# Reading an antibody interface on a winged helix protein

The starting design is an antibody Fv modelled against a winged helix DNA-binding protein from a Micrarchaeota archaeon.

Target: MPLSFIRDKPARVLLTLKDSSTPWHLSKIARSTGTTYVYVTKFISELARKGLVAIEAKGKKRLVKLTEKGILVANALDELKKKLE

Starting design: VH: DVQLQESGPSLVKPSQTLSLTCSVTGDSVTDDPWSWIRKFPGNRLEYMGYVDYDGEAYYNPSLKSRISITRDTSKNQYYLDLNSVTTEDTATYYCANIETDYWGQGTLVTVSA VL: DIVLTQSPATLSVTPGNSVSLSCRASQSVGNWLHWYQQKSHESPRLLIKFANQLMSGIPSRFSGSGSGTDFTLSINSVETEDFGMYFCQQGLDFPITFGGGTKLEIK

Folding the sequences together gives this model.
């Protein structure tokens, strides 16, 4: 069952980014989380400002990965989710 | 200033493929996601899908395997192909960038025998 | 898909009077609800983004309110140029969906 105090879209994005082996382009994040491109761009910008993700620009491509702080937060969220199931 | 212009046939026979082109000026098709949206008789709007800056396309599940959205960066154009059309695909088709609110003027495509 | 239900389907109004248009979402969209105007033979035009943010160049007689599932577009003192179709659109879930529209027409 979904937990109302853990917002679904933000949690999905953070947990999705834990897979460091995938090159996460913004549209791929949107597809994997069932949300819109605009939502992802705005939320990723917010995470970047908080130091949770880094946006790496290689040419025209923008790749998103968790920072060390982002990994800690994503792991804590994952543990909370598991304990609440 | 960004302009989008749809082009293609105004009449398509059932079972054929509807093919449309969107020509973009004032911006690059490699910089933003670019969408196709249609308006049916009776004013119902349907979001069909988009192609992103990496050339990956994402489609409304309602269209399943009938839809293809592609781009040609050398011509600064992107395209809609809708296969196996029926009269229910009669609509005004728009190319658009939703994030920036740029829309083409729309092109009516009638599917009729 | 998130279903957006607009009411009324048609709203007849004398210029100078004020109106409110309703949009209800089948599940919460937060503030990811946008309003478009489409006049005859024109493309849609974004009026309000994120429930209540008026786009540049849109007259201040337009305003939006609501969050979650219930949203309202208000037009204070309708002018003759305001007649046409109005659509709400949610931008939270893919695919993007639109409401069925409200036709604003002269009484």
């Amino acid at each position: 069952m979904p937990l109302s105090f853990i917002r679904d879209k933000p949690a999905r994005v953070l947990l999705t980014l834990k897979d460091s082996s995938t090159p996460w382009h913004l549209s791929k994040i949107a597809r994997s989380t069932g949300t819109t491109y605009v939502y992802v761009t705005k939320f990723i910008s917010e995470l970047a400002r908080k130091g949770l993700v880094a946006i790496e620009a290689k040419g025209k491509k923008r790749l998103v990965k968790l920072t060390e702080k982002g990994i800690l937060v994503a792991n804590a969220l994952d543990e909370l989710k598991k304990k609440l199931e | 200033d960004v302009q989008l212009q749809e082009s293609g046939p105004s009449l398509v026979k059932p079972s054929q493929t509807l093919s449309l082109t969107c020509s973009v000026t004032g911006d690059s098709v490699t910089d933003d996601p670019w969408s196709w949206i249609r308006k049916f008789p009776g004013n119902r709007l349907e979001y069909m899908g988009y192609v992103d800056y990496d050339g990956e396309a994402y489609y409304n599940p309602s269209l399943k395997s009938r839809i293809s959205i592609t781009r040609d960066t050398s011509k600064n154009q992107y395209y809609l192909d809708l296969n196996s059309v029926t009269t229910e695909d009669t609509a005004t088709y728009y190319c658009a960038n939703i994030e920036t609110d740029y829309w083409g003027q729309g092109t009516l495509v009638t599917v009729s025998a | 898909d998130i279903v957006l239900t607009q009411s009324p389907a048609t709203l007849s109004v004398t210029p100078g009077n004020s109106v409110s248009l309703s949009c209800r979402a089948s599940q919460s969209v937060g503030n990811w609800l946008h309003w478009y105007q489409q006049k005859s033979h024109e493309s849609p035009r974004l009026l309000i983004k994120f429930a209540n943010q008026l786009m540049s160049g849109i007259p201040s007689r337009f305003s939006g309110s609501g969050s979650g599932t219930d949203f309202t577009l208000s037009i204070n003192s309708v002018e003759t140029e305001d007649f046409g179709m109005y659509f709400c659109q949610q931008g939270l879930d893919f695919p993007i969906t639109f409401g069925g529209g409200t036709k604003l027409e002269i009484k």

Numbering runs sequentially along each chain. Antibody residues are marked VH or VL, and unmarked ones belong to the target.

The heavy chain's CDR-H2 lies against His25, Ser27, Arg31 and Lys61, while VH Pro33 rests on Tyr37. The light chain covers the helix carrying Val38, Tyr39 and Lys42, and its CDR-L3 reaches Thr35, Thr36 and Lys9. This design is the first lead.

All structures and binding outcomes here are computed by a structure prediction model, not measured.

## 1. CDR-H2 and CDR-L1

Q: What does VH Y53D with VL W32Y do?

A: Predicted binding is weaker. In the current lead, VH Tyr53 packs against Lys61 and hydrogen-bonds to the Arg62 backbone, while VL Trp32 covers Val38, Tyr39 and Lys42. Both side chains shrink, but the mutant has no reliable placement to show which matters.

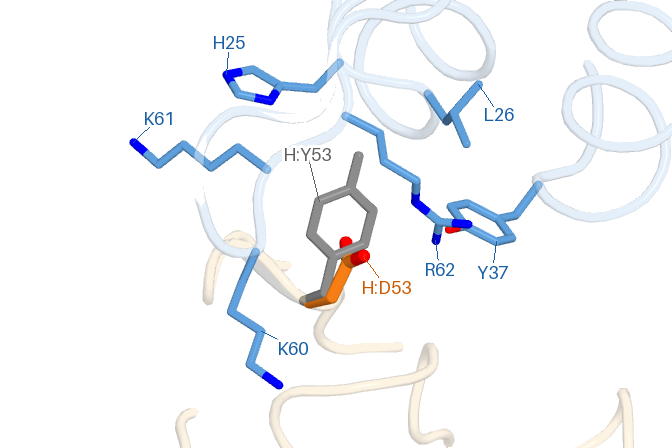
VH Y53D overlaid on the lead's pose near Lys60, Lys61 and Arg62, with the old side chain gray, the new one orange and target residues blue. Here and below, any dashes link polar atoms that lie close in one sampled model; the description keeps to bonds found in a majority of the models.

## 2. CDR-H1 and CDR-H2

Q: How does VH D31Q/Y53S fare?

A: Computed binding holds about level. Neutral VH Gln31 gives up the aspartate's salt bridge to Lys60, and VH Ser53 merely grazes that lysine. Neither original side chain seems essential.

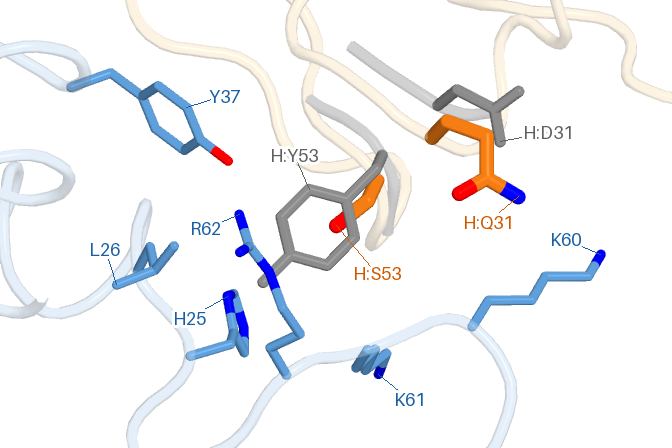
VH D31Q/Y53S beside Lys60, Lys61 and Arg62.

## 3. Three loops

Q: What about VH P33S/Y53L with VL F94L?

A: The mutant is less likely to bind, by the model. It replaces the rings against Tyr37 and Lys61, plus one skimming Gly34, Thr35 and Thr36. Polar serine may suit Tyr37 less than proline does, though the new pose is too uncertain to tell.

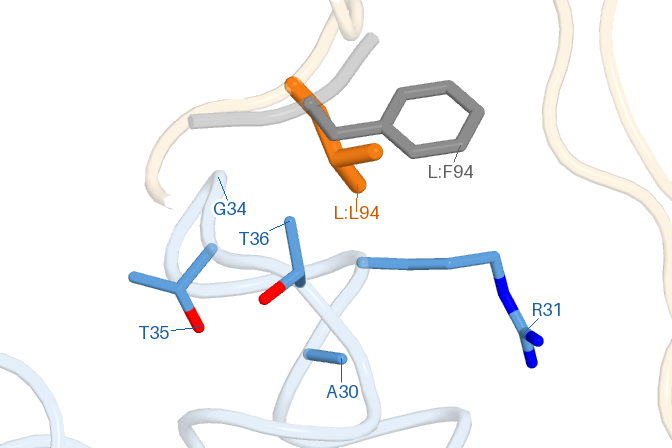
VL F94L near Gly34, Thr35 and Thr36.

## 4. Three aromatic positions

Q: What follows from VH Y53E/Y58S with VL W32R?

A: Predicted binding barely moves. VH Glu53 takes over the hydrogen bond to Ser27 from VH Asp52, and VH Ser58 hydrogen-bonds to Arg31, where tyrosine had packed. VL Arg32 keeps only Tyr39, while VL Phe50 picks up Val38 and VH Glu99 lets it go. Gains and losses appear to cancel.

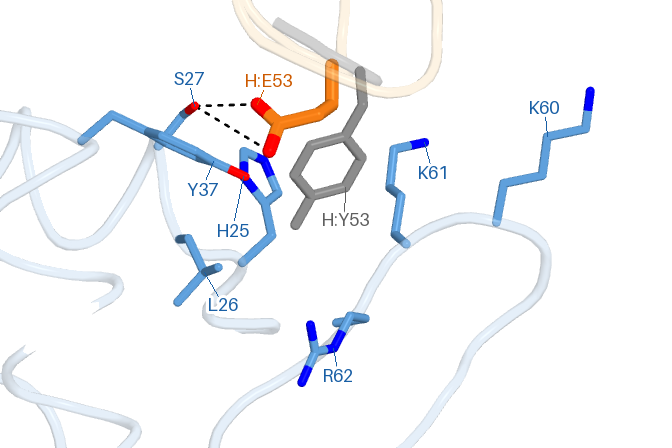
VH Y53E with His25, Ser27 and Lys61.

## 5. Around Ser27

Q: What happens with VH Y50T/D52H?

A: Computed binding goes down sharply, and the model cannot settle on a pose. In the lead, VH Asp52 hydrogen-bonds to Ser27, and VH Tyr50 brushes Ser27 and Tyr37. A bulkier histidine may fit poorly here, or the tyrosine may support the loop.

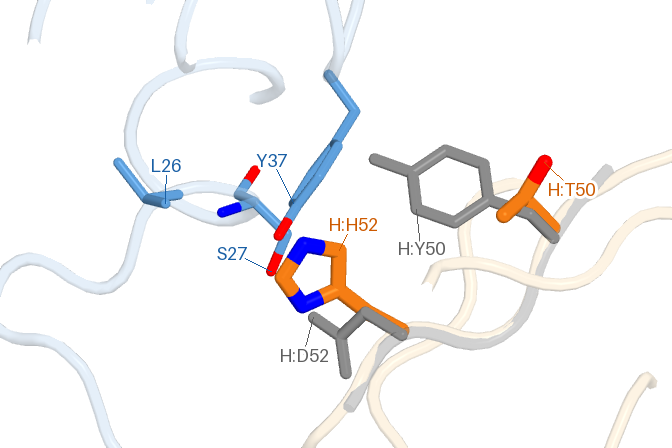
VH Y50T/D52H overlaid on the lead's pose beside Ser27 and Tyr37.

## 6. CDR-H1 and both third loops

Q: How does VH P33L/E99K with VL D93E compare?

A: Predicted binding is weaker, with no dependable pose. The original residues meet Tyr37, Val38 and Lys9, respectively. Reversing the charge of VH Glu99 could be costly against this basic surface, as could lengthening the acid that pairs with Lys9.

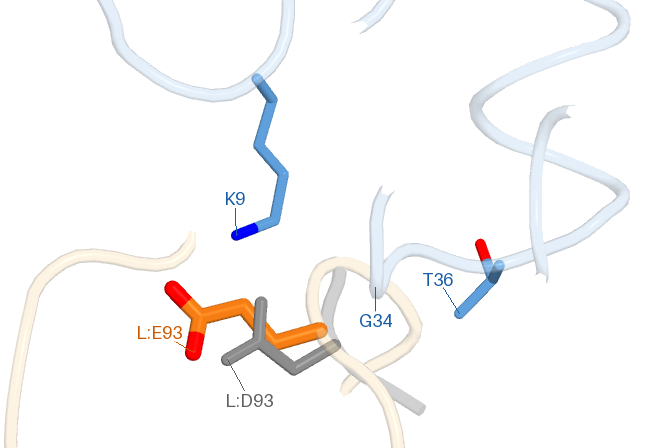
VL D93E near Lys9, Gly34 and Thr36.

## 7. Facing Tyr37 and His25

Q: What is the effect of VH P33D/D54N?

A: By the model, this mutant is much less likely to bind, and its placement is unclear. It puts a charge where proline met the Tyr37 ring, and neutralizes VH Asp54, which hydrogen-bonds to His25 beside Lys61. Either could be unfavorable.

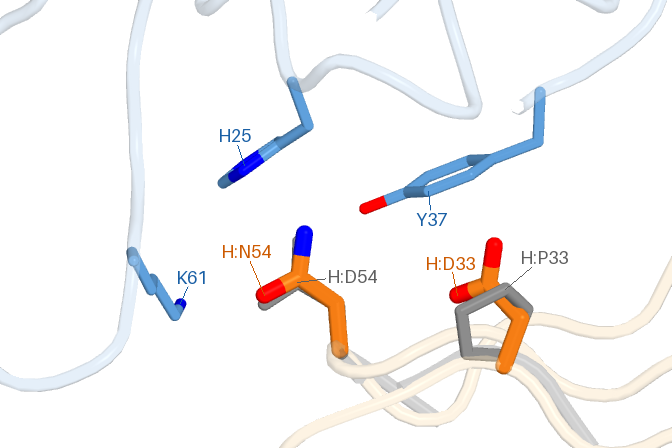
VH P33D/D54N overlaid on the lead's pose with His25, Tyr37 and Lys61.

## 8. CDR-L1 and CDR-L3

Q: What does VL W32Y/F94N bring?

A: Predicted binding is stronger, and this becomes the current lead. VL Tyr32 keeps the tryptophan's contacts with Val38, Tyr39 and Lys42. Where phenylalanine hardly touched, VL Asn94 packs against Thr36 and hydrogen-bonds to the Thr35 backbone, a bond VL Leu92 gives up.

Nearby, VL Asn31 gains a hydrogen bond to Lys42, and VH Asp31 forms a salt bridge with Arg62. The two changes share the credit.

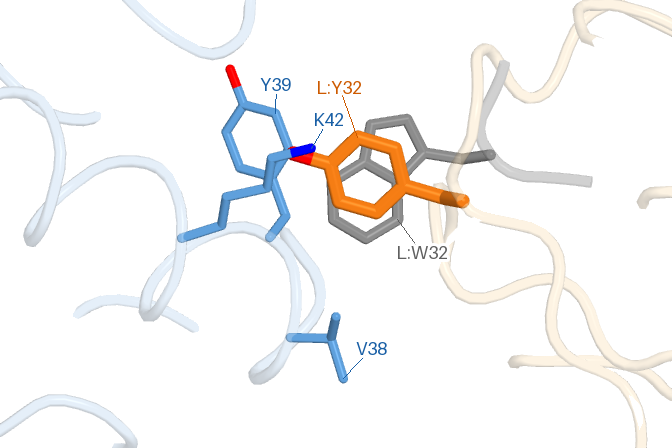
VL W32Y against Val38, Tyr39 and Lys42.

## 9. CDR-H2 and CDR-H3

Q: How does VH Y53D/I98V perform?

A: Computed binding drops steeply. VH Asp53 hydrogen-bonds to His25 and Ser27, whereas the tyrosine in this lead only grazes Lys60. Neither VH Ile98 nor its replacement touches the target steadily. However, CDR-H1 loses its hold on Tyr37, Lys61 and Arg62, which may outweigh the new bonds.

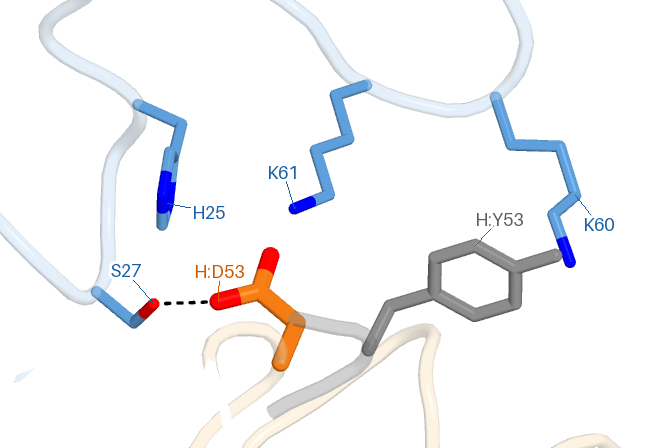
VH Y53D among His25, Ser27, Lys60 and Lys61.

## 10. CDR-H2 and CDR-L3

Q: Where does VH Y50R/D54E with VL I96G land?

A: Predicted binding is far weaker, and no clear pose emerges. The lead's VH Tyr50 packs against Ser27, VH Asp54 engages His25 and Lys61, and VL Ile96 just reaches Thr36. An added positive charge, a longer acid or a cavity left by glycine could each disturb the fit.

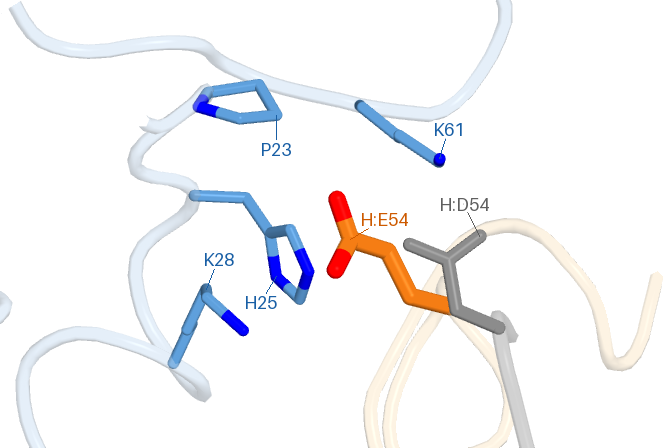
VH D54E overlaid on the lead's pose near His25 and Lys61.

## 11. CDR-H1 and CDR-L3

Q: What comes of VH P33L with VL G91V/L92Y?

A: Computed binding goes up, making this the current lead. VH Leu33 stays on Tyr37, now joined by VH Ile98. VL Val91 keeps the backbone hydrogen bond to Thr36 and adds packing against Val38, while VL Tyr92 inherits Lys9 and Tyr39.

Fuller nonpolar coverage plausibly outweighs the lost links from VH Asp31 to Lys61 and Arg62, and from VH Asp32 to Tyr37. No change is tested alone.

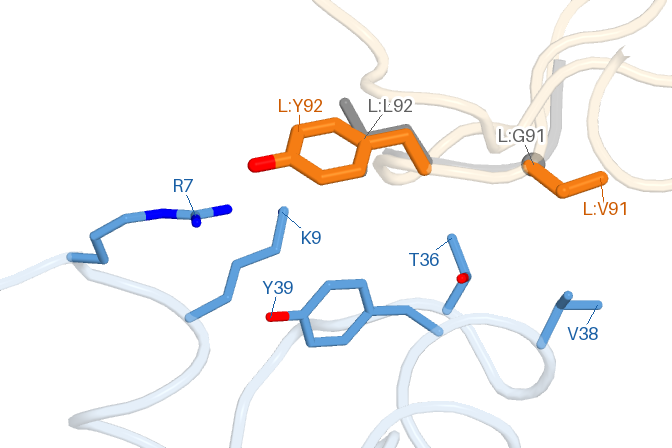
VL G91V/L92Y with Lys9, Thr36, Val38 and Tyr39.

## 12. Across the light chain

Q: What does the model make of VL Y32R/F50V/I96R?

A: It rates binding as much less likely. VL Arg32 retains Tyr39 but loses Lys42, and VL Val50 scarcely reaches Val38 and Lys42, which phenylalanine covered. VL Arg96, like isoleucine, makes only glancing contact.

A new salt bridge from VH Glu56 to Arg31 does not compensate. Arginine at VL 32 was tolerated in mutant 4, with VL Phe50 present, so losing both rings may be the problem.

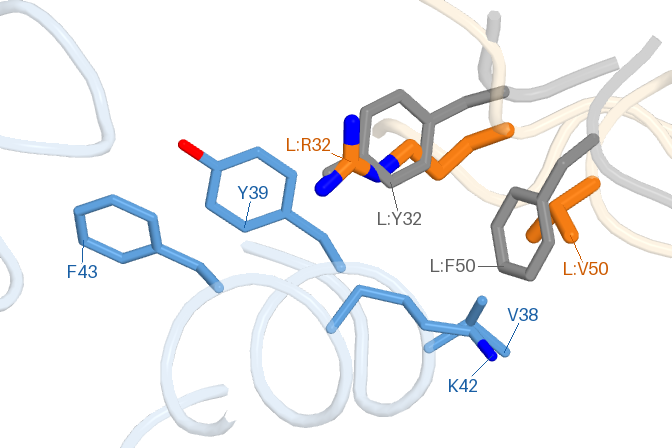
VL Y32R/F50V facing Val38, Tyr39 and Lys42.

## 13. CDR-L2 and CDR-L3

Q: What does VL F50Y/N94K do?

A: Predicted binding is much weaker. Yet VL Tyr50 still covers Val38 and Lys42, and VL Lys94 keeps Thr36 and the hydrogen bond to the Thr35 backbone. The contacts do not explain the drop, though added positive charge is a possible cause.

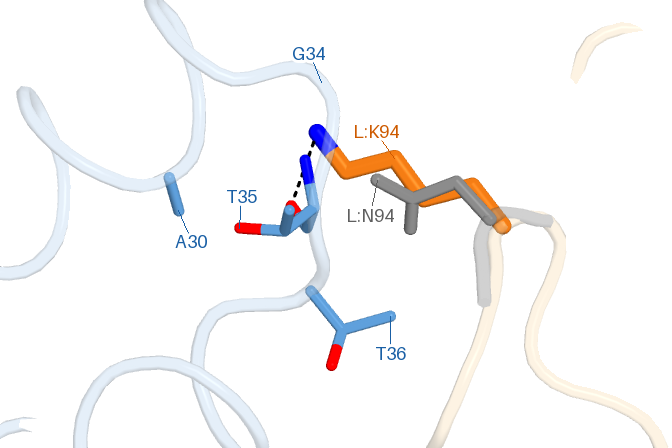
VL N94K beside Gly34, Thr35 and Thr36.

## 14. Opposite Arg31

Q: How about VH E56K/A57T?

A: Computed binding falls a long way, leaving no trustworthy pose. In the lead, VH Glu56 lies against Arg31, with VH Ala57 at the fringe. Lysine would put like charges together, a likely penalty, although threonine may contribute.

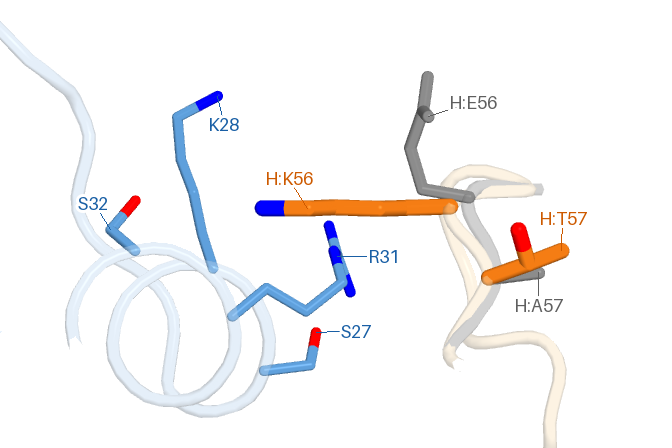
VH E56K/A57T overlaid on the lead's pose near Lys28 and Arg31.

## 15. Within CDR-L3

Q: What results from VL V91S/N94F?

A: Predicted binding is essentially unchanged, so the current lead stays. VL Ser91 preserves valine's contacts with Thr36 and Val38, while VL Phe94 loses the hydrogen bond to Thr35. VH Ile98 leaves Tyr37, but new heavy-chain bonds to Ser27 and Lys60 may compensate.

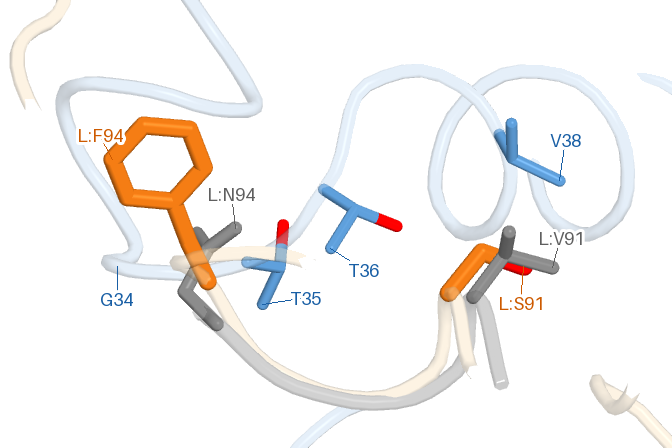
VL V91S/N94F with Thr35, Thr36 and Val38.

## What this target wants

The best design is mutant 11, carrying VH P33L and VL W32Y/G91V/L92Y/F94N. Its predicted binding is far stronger than the start's, and its modelled interface is moderately confident.

Final design: VH: DVQLQESGPSLVKPSQTLSLTCSVTGDSVTDDLWSWIRKFPGNRLEYMGYVDYDGEAYYNPSLKSRISITRDTSKNQYYLDLNSVTTEDTATYYCANIETDYWGQGTLVTVSA VL: DIVLTQSPATLSVTPGNSVSLSCRASQSVGNYLHWYQQKSHESPRLLIKFANQLMSGIPSRFSGSGSGTDFTLSINSVETEDFGMYFCQQVYDNPITFGGGTKLEIK

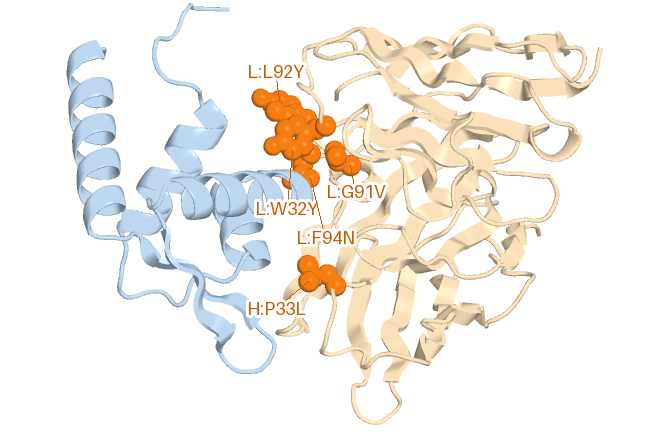
The final complex, with the target pale blue, the binder pale orange and side chains that differ from the start as orange spheres.

The predictions favor nonpolar cover for the helix running from Tyr37 to Lys42. VH Leu33 and VH Ile98 meet Tyr37, while aromatic rings at VL 32, 50 and 92 spread over Val38, Tyr39 and Lys42. VL 91 holds Thr36 through its backbone and accepts valine or serine. Asparagine at VL 94 suits the Thr35 backbone but appears replaceable.

Around that patch, the model favors acids: VH Asp52 at Ser27 and Arg31, VH Asp54 at His25 and Lys61, VH Glu56 at Arg31, and VL Asp93 at Lys9. VH 53 tolerates serine or glutamate, though both mutants with aspartate there lose ground.

Since every mutant combines changes, the cautions are inferences: avoid replacing those acids, putting polar residues at VH 33, removing the VL 32 and VL 50 rings together, or adding positive charge opposite the target's lysines and arginines.